The starting design was a nanobody (VHH) set against a DUF6504 domain-containing protein from a Bacillota bacterium, with all three CDRs resting on the target's strands and adjoining loops.

Target sequence: MKVRQRQIEVLLDQQGEPASFSWPGQREVVAEIIDKWWEGGRWWAGEGEMIVYRLLTRRGGLYEIHFHSGEGTWWLDRVFD

Starting nanobody: QVQLAESGGGLVQPGGSLRLSCSASGGIYYFLLMGWYRQAPGKQRELVASIQIANPKYTNYADSVKGRFTISRDNVEKRVYLEMNNLKPEDTAVYYCNAKRFGEDYWGQGTQVTVSS

Folding the sequences together gives this model.
Amino acid sequence: MKVRQRQIEVLLDQQGEPASFSWPGQREVVAEIIDKWWEGGRWWAGEGEMIVYRLLTRRGGLYEIHFHSGEGTWWLDRVFD
Amino acid sequence: QVQLAESGGGLVQPGGSLRLSCSASGGIYYFLLMGWYRQAPGKQRELVASIQIANPKYTNYADSVKGRFTISRDNVEKRVYLEMNNLKPEDTAVYYCNAKRFGEDYWGQGTQVTVSS
């Protein structure tokens, strides 16, 4: 089931990686970063326009979120299952 | 090739104030987390303050500076600031801007802060 892109709030650990995220009325705590990659951006400068994370949460959910570097915003892209 | 540039260091008397500024060449929204570290001679570099760029209400401070220092970012997406009040001789150090993205650290050149009579 795909979720329409929704801006979310992400809390980071001290290494700058996602530790938890929320959307109205719900909080998810990250148990594991399954994968991360970037999409778009200036390849000659080693930059991605979006940093995408695939996350497993403590409740067992699998999510994809991204950081939009140009706007400084976080987005929920997909909820698996 | 993103570069951080610091300004605002200097010599100040105990009890005085300074405001440090850090700019990023591609704008601050390139980064997930920004902050300030400091290093006095013979000591390890230590975190002073950090701020989540996307959520600037989420800040972190070293215990030694809580209530005296404030980290913030501007609304035009160019700079992160460290406002340092009630400065003490033990705050004397080189202060470095730090930024984090995709598990990597970016550092400024450092700016000297000296608190002395």
């Amino acid at each position: 089931m795909k979720v329409r892109q929704r801006q979310i709030e992400v809390l980071l650990d001290q290494q700058g990686e996602p530790a938890s995220f929320s959307w109205p009325g719900q909080r998810e705590v990250v148990a594991e970063i399954i994968d991360k990659w970037w999409e778009g951006g200036r390849w000659w400068a080693g930059e991605g326009e979006m940093i995408v994370y695939r996350l497993l949460t403590r409740r067992g959910g699998l999510y994809e979120i991204h950081f939009h570097s140009g706007e400084g915003t976080w987005w929920l892209d997909r909820v698996f299952d | 090739q993103v570069q951080l540039a610091e300004s605002g260091g200097g010599l100040v008397q105990p009890g005085g104030s300074l405001r440090l500024s850090c700019s990023a060449s591609g704008g601050i929204y390139y980064f997930l987390l920004m902050g300030w570290y400091r290093q006095a001679p013979g000591k390890q570099r230590e975190l002073v303050a950090s701020i989540q760029i996307a959520n600037p209400k989420y800040t972190n401070y070293a215990d030694s500076v809580k209530g005296r220092f404030t980290i913030s970012r501007d609304n035009v997406e160019k700079r992160v600031y460290l406002e340092m009040n009630n400065l003490k001789p033990e705050d004397t150090a080189v202060y470095y801007c730090n930024a984090k993205r995709f598990g990597e650290d970016y550092w400024g050149q450092g700016t000297q802060v000296t608190v002395s009579s």

Numbering runs sequentially along each chain, without an antibody scheme. In CDR1, Tyr29 lay against target Glu71 and Gly72, and Leu32 against Phe67 and Trp74. CDR2 followed a target strand: Gln52 hydrogen-bonded to the backbone of Val10 and Leu12, while Lys57 and Tyr58 held Glu9. CDR3 placed Phe102 against target Lys36, Trp37, Trp38 and Ile51. All structures and binding effects here came from computation, not measurement.

Each round mutated the template, meaning the best design so far.

## Round 1: L32M

L32M replaced the CDR1 leucine resting on target Phe67 and Trp74. Predicted binding was essentially unchanged, and the template stayed. Methionine reached the same rings, apparently an even trade between similarly sized hydrophobic side chains.

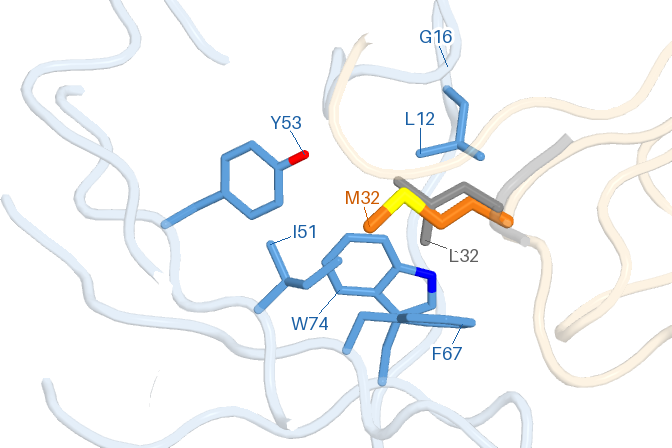
L32M near target Phe67 and Trp74, with the old side chain gray, the new one orange and target residues blue. Throughout, dashed lines are the polar contacts of just the one model drawn; the text goes by what most predictions agree on, which may be fewer bonds.

## Round 2: Y29N+L33N

Y29N+L33N put asparagines in CDR1, where Tyr29 had covered target Glu71 and Gly72 and Leu33 had met Gly16. The variant was predicted to bind far worse and was dropped. It could not be placed reliably on the target. Small polar amides may have supplied too little packing surface, though either mutation could have been responsible.

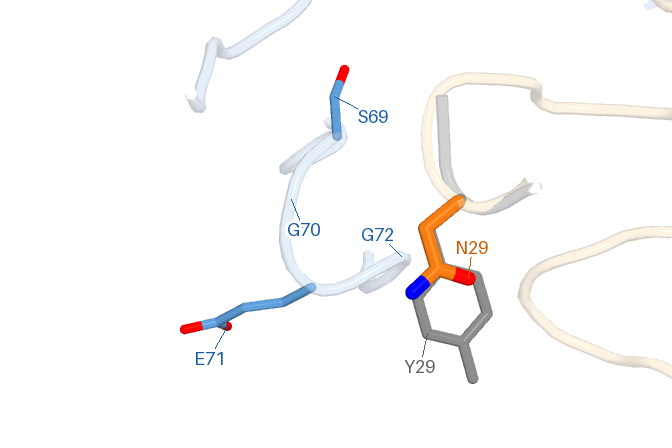
Y29N beside target Ser69, Gly70, Glu71 and Gly72.

## Round 3: F102M

In CDR3, F102M removed the ring lying against target Lys36, Trp37, Trp38 and Ile51. This design was predicted to bind far better and became the template. Met102 packed against Lys36, Trp37 and Ile51, and its backbone hydrogen-bonded to Lys36. Elsewhere, binder Leu32 reached target Tyr53, while Asn55 stopped packing against target Glu9. A flexible, unbranched chain probably fitted this strand surface more easily than a rigid ring.

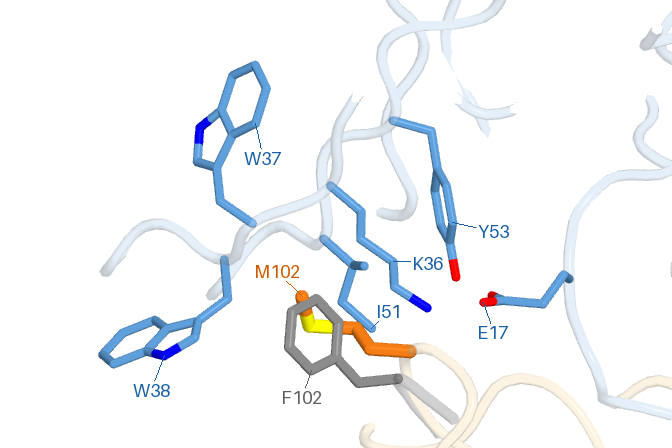
F102M among target Lys36, Trp37, Trp38 and Ile51.

## Round 4: L33Y+R101Y

Tyrosines entered CDR1 and CDR3 with L33Y+R101Y. Leu33 had touched target Gly16, and Arg101 had leaned on Ile51. Predicted to bind far worse, the pair was discarded. No dependable arrangement of the complex emerged, so crowding by the rings and loss of the arginine's charge were only guesses at the cause.

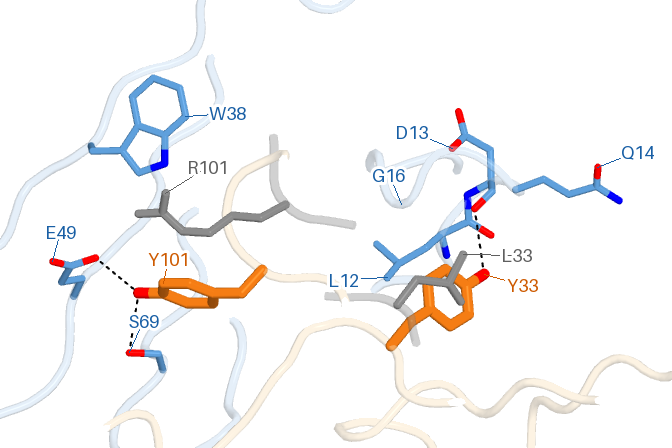
L33Y+R101Y with target Leu12, Gly16, Trp38 and Glu49.

## Round 5: Y30F+L32F

Y30F+L32F altered CDR1, where Tyr30 only grazed target Glu49, Ile51 and Ser69, and Leu32 sat against Ile51, Tyr53, Phe67 and Trp74. The template stood, as the variant was predicted to bind far worse. Phe30 remained peripheral and Phe32 kept the leucine's partners, but binder Gln52 lost its hydrogen bonds to the target backbone. Extra bulk at position 32 may have shifted the nanobody, although that mutation was not tested alone.

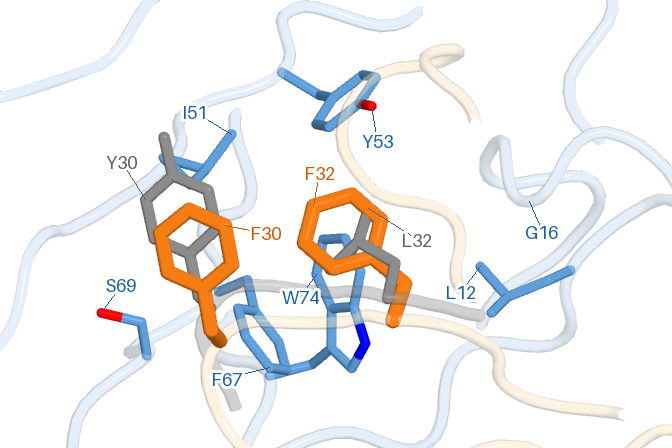
Y30F+L32F near target Ile51, Tyr53, Phe67, Ser69 and Trp74.

## Round 6: Q52E+M102F

Q52E+M102F changed the glutamine bonded to the backbone of target Val10 and Leu12, along with the methionine on Lys36, Trp37 and Ile51. The combination was predicted to bind worse and was set aside. Glu52 held Leu12 but lost the Val10 bond, plausibly because a carboxylate cannot donate a hydrogen bond as an amide can. Phe102 regained Trp38 but lacked the bond to Lys36. Given round 3, that reversal alone could have explained the decline.

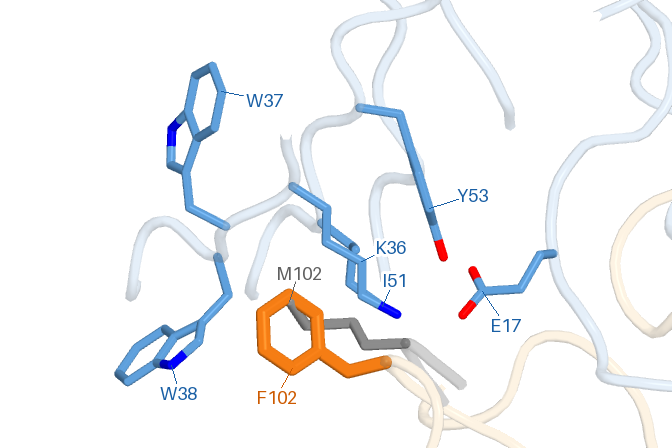
M102F with target Lys36, Trp37, Trp38 and Ile51.

## Round 7: G103L

G103L added a side chain where CDR3 had scarcely reached target Gln15, Glu17 and Lys36. It was predicted to bind far worse, so glycine stayed. Leu103 packed against Gln15 and Glu17, and binder Asn55 and Arg101 recovered contacts with target Glu9 and Ser69, respectively. However, Leu32 lost target Tyr53, and Lys100 lost target Gln14 and Gly16. A greasy group among polar neighbours may have unsettled the loop.

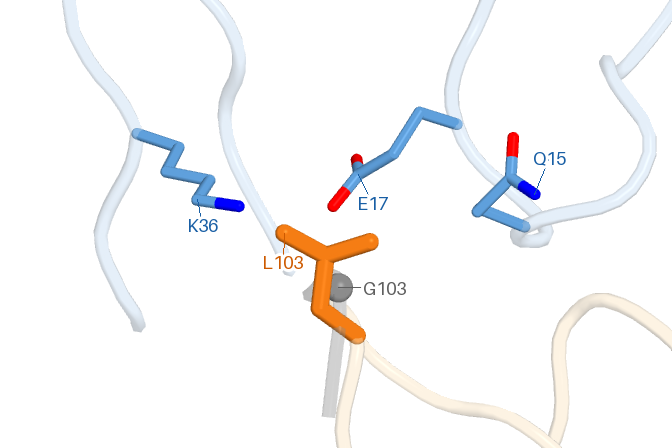
G103L beside target Gln15, Glu17 and Lys36.

## Round 8: G103V

G103V put a shorter, beta-branched residue at the same lightly engaged glycine. Valine too was predicted to bind far worse and was not kept. It hardly met target Glu17 and Lys36, yet binder Leu32 and Lys100 lost the same contacts as before. This suggested a disturbed loop shape, with no polar interaction to repay the cost.

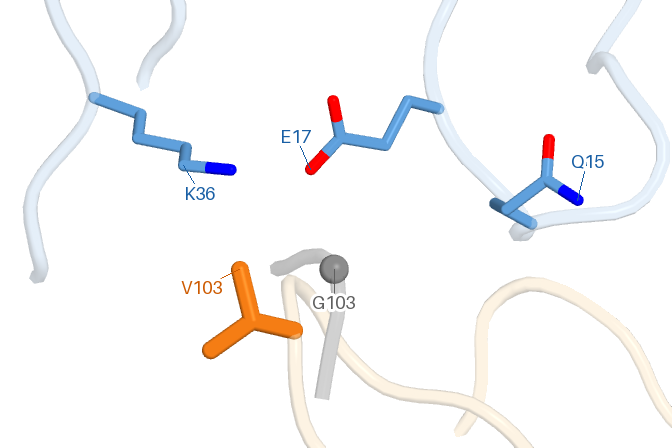
G103V near target Gln15, Glu17 and Lys36.

## Round 9: L32P

Back in CDR1, L32P replaced the leucine contacting target Ile51, Tyr53, Phe67 and Trp74. The proline design was predicted to bind better and took over as template. Pro32 kept those partners except Tyr53. Binder Leu33 gained target Leu12 and Arg101 hydrogen-bonded to target Ser69, while Asn55 lost its bond to the target's Val10 backbone. Proline likely stiffened the loop while still offering a compact nonpolar face to the aromatic patch.

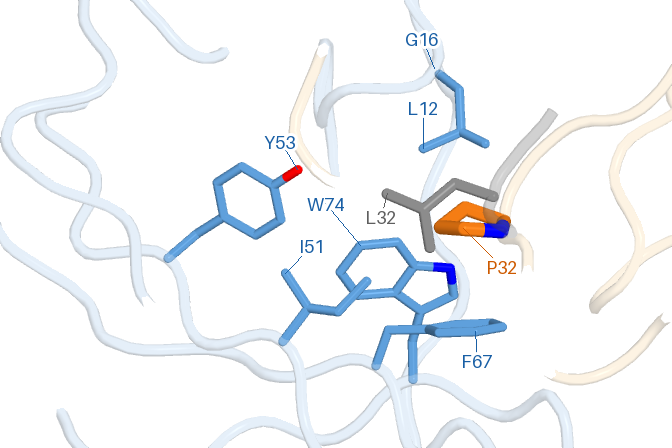
L32P with target Ile51, Tyr53, Phe67 and Trp74.

## Round 10: G103L

G103L returned on the Pro32 template, whose Gly103 still only skirted target Gln15, Glu17 and Lys36. Once more it was predicted to bind far worse, leaving the template unchanged. Leu103 rested on Glu17, but neighbouring Met102 lost its backbone bond to target Lys36 and its packing against Trp37. Leucine again seemed to be accommodated at its neighbours' expense.

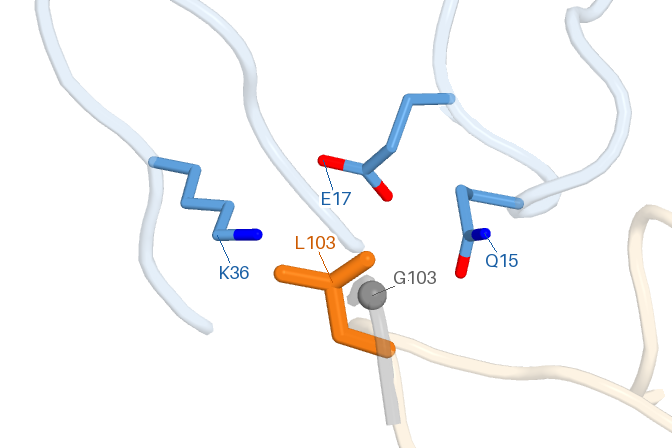
G103L alongside target Gln15, Glu17 and Lys36.

## Round 11: Y29F+Y30G

Y29F+Y30G changed adjacent CDR1 tyrosines. Tyr29 lay along target Gly70, Glu71 and Gly72, whereas Tyr30 merely brushed Glu49, Phe67 and Ser69. The result was predicted to bind better, and both mutations were carried forward. Phe29 retained Glu71 and Gly72, and Gly30 made a backbone-to-backbone hydrogen bond with Ser69. Binder Arg101 gave up its target Glu49 salt bridge and Ser69 bond while gaining Trp38. Glycine may have let the main chain approach the target loop, though neither mutation's share was isolated.

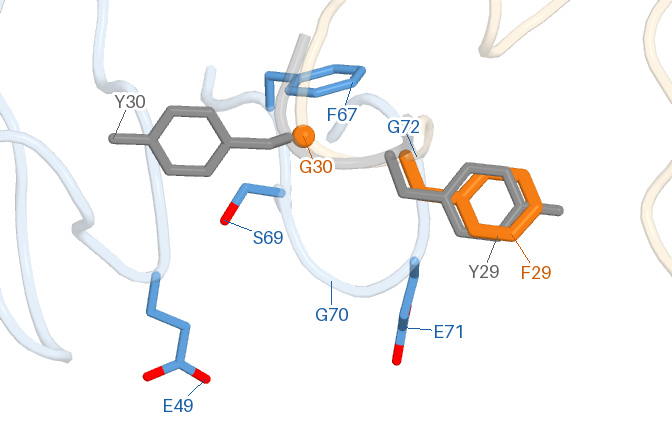
Y29F+Y30G beside target Ser69, Gly70, Glu71 and Gly72.

## Round 12: Q52N+G103D

Q52N+G103D shortened the amide that bonded to target Val10 and Leu12 and replaced the glycine at the fringe of Glu17 and Lys36. The pair was predicted to bind about as well as the template, which was retained. Asn52 kept the Val10 bond and Leu12 packing but lost the Leu12 bond and Leu11 contact, while binder Pro32 gained target Leu12. The backbone of Asp103 hydrogen-bonded to target Glu17 despite their like charges. Position 103 could apparently accept a small polar side chain, though opposing effects might have cancelled.

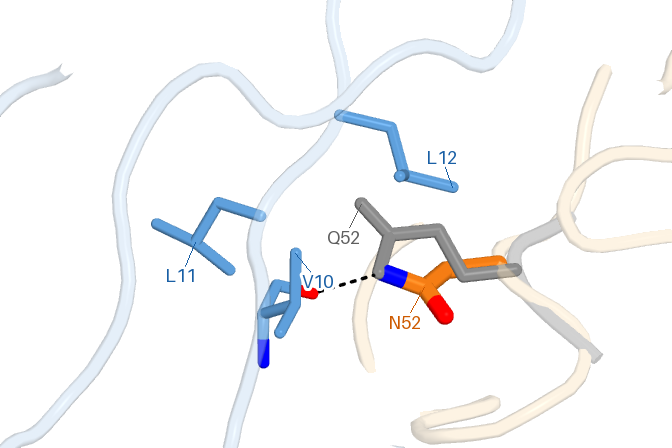
Q52N next to target Val10, Leu11 and Leu12.

## Round 13: K100V+M102F

Within CDR3, K100V+M102F replaced the lysine lying on target Gln14 and Gln15 and the methionine now contacting Lys36, Trp37, Trp38 and Ile51. This variant, predicted to bind worse, went no further. Val100 scarcely reached the target loop, while Phe102 had the same partners as methionine. Lost reach at position 100 may have contributed, but so may the ring already disfavored at 102.

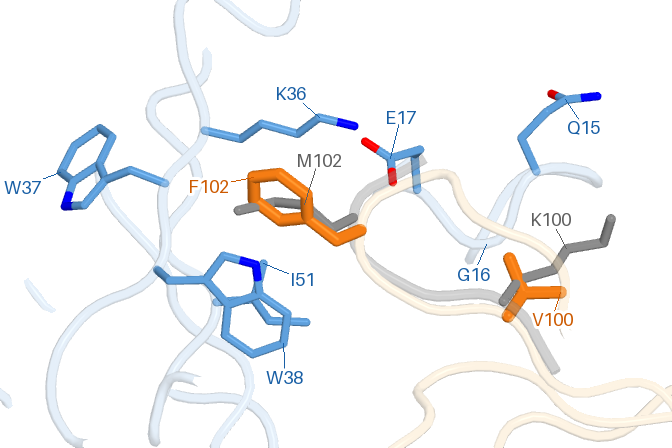
K100V+M102F with target Gln15, Gly16, Lys36, Trp37, Trp38 and Ile51.

## Round 14: K57R

K57R exchanged the CDR2 lysine that formed a salt bridge with target Glu9. The prediction for binding hardly moved, and lysine stayed. Arginine made the same bridge, suggesting that either positive group served.

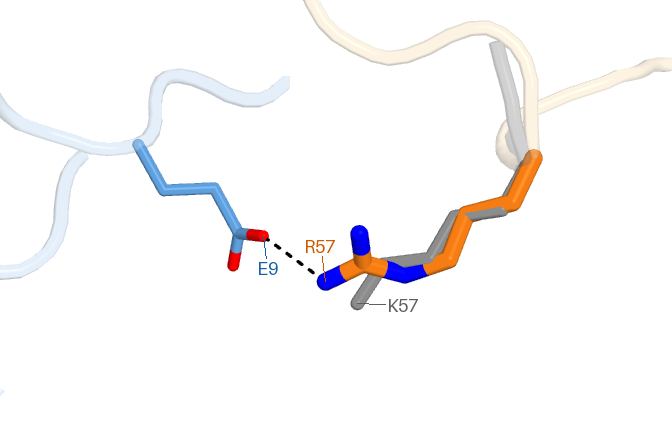
K57R beside target Glu9.

## Round 15: N55E

N55E introduced an acid where CDR2 by now made only glancing contact with target Glu9 and Val10. It was predicted to bind neither better nor worse and was not adopted. Glu55 remained marginal. Binder Tyr58 lost its hydrogen bond and packing with Glu9, while Pro56 gained contact there, perhaps in compensation.

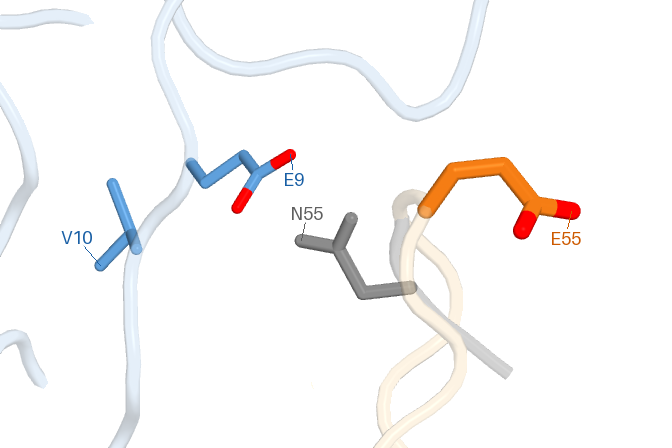
N55E near target Glu9 and Val10.

## Round 16: F31L+I53H

F31L+I53H changed residues at the rim: Phe31 of CDR1 just brushed target Phe67, as Ile53 of CDR2 did Gly72. The design was predicted to bind worse, and the template held. Leu31 stayed peripheral, while His53 packed against Phe67 and Gly72. Meanwhile binder Phe29 lost target Glu71 and Gly72, and Pro32 lost Trp74. Histidine may have displaced CDR1, or removing Phe31 may have deprived that loop of support.

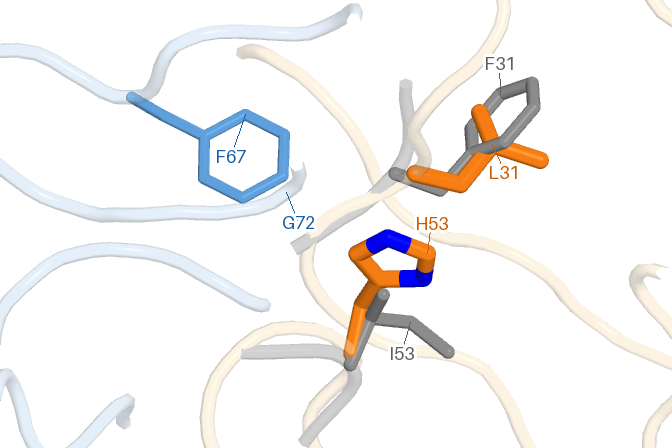
F31L+I53H with target Phe67 and Gly72.

## What the target wanted

The best design was the round 11 template, carrying Y29F+Y30G+L32P+F102M. It was predicted to bind far better than the starting nanobody, with a confidently modelled interface.

Final nanobody: QVQLAESGGGLVQPGGSLRLSCSASGGIFGFPLMGWYRQAPGKQRELVASIQIANPKYTNYADSVKGRFTISRDNVEKRVYLEMNNLKPEDTAVYYCNAKRMGEDYWGQGTQVTVSS

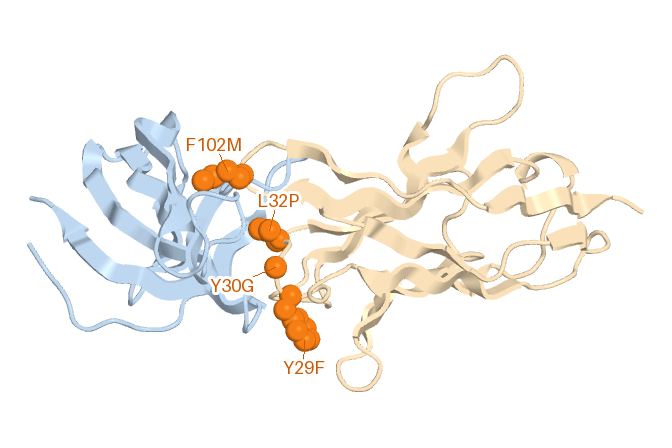
The whole final complex, with the target pale blue, the binder pale orange and side chains that differ from the start as orange spheres.

The predictions favored modestly sized nonpolar residues on the target's hydrophobic strands. The clearest preference was for flexible methionine at binder position 102, against target Lys36, Trp37, Trp38 and Ile51, followed by proline at 32, against Ile51, Phe67 and Trp74. Phenylalanine at 29 and glycine at 30 were favored as a pair, with the ring over target Glu71 and Gly72 and the backbone bonded to Ser69.

The polar side of the favored interface used an amide at binder position 52 for the target's strand backbone, with a positive residue at 57 and Tyr58 beside target Glu9. Position 55 tolerated an acid. Binder Leu33 and Lys100 lined the target loop around Gln14, and Arg101 leaned on target Trp38.

The predictions argued most directly against leucine or valine at 103 and phenylalanine at 102. With less certainty, because the mutations came paired, they disfavored asparagines at 29 and 33, tyrosines at 33 and 101, phenylalanine at 32, glutamate at 52, valine at 100, and Leu31 with His53. Added bulk that made a local contact while dislodging its neighbours was repeatedly predicted to bind worse.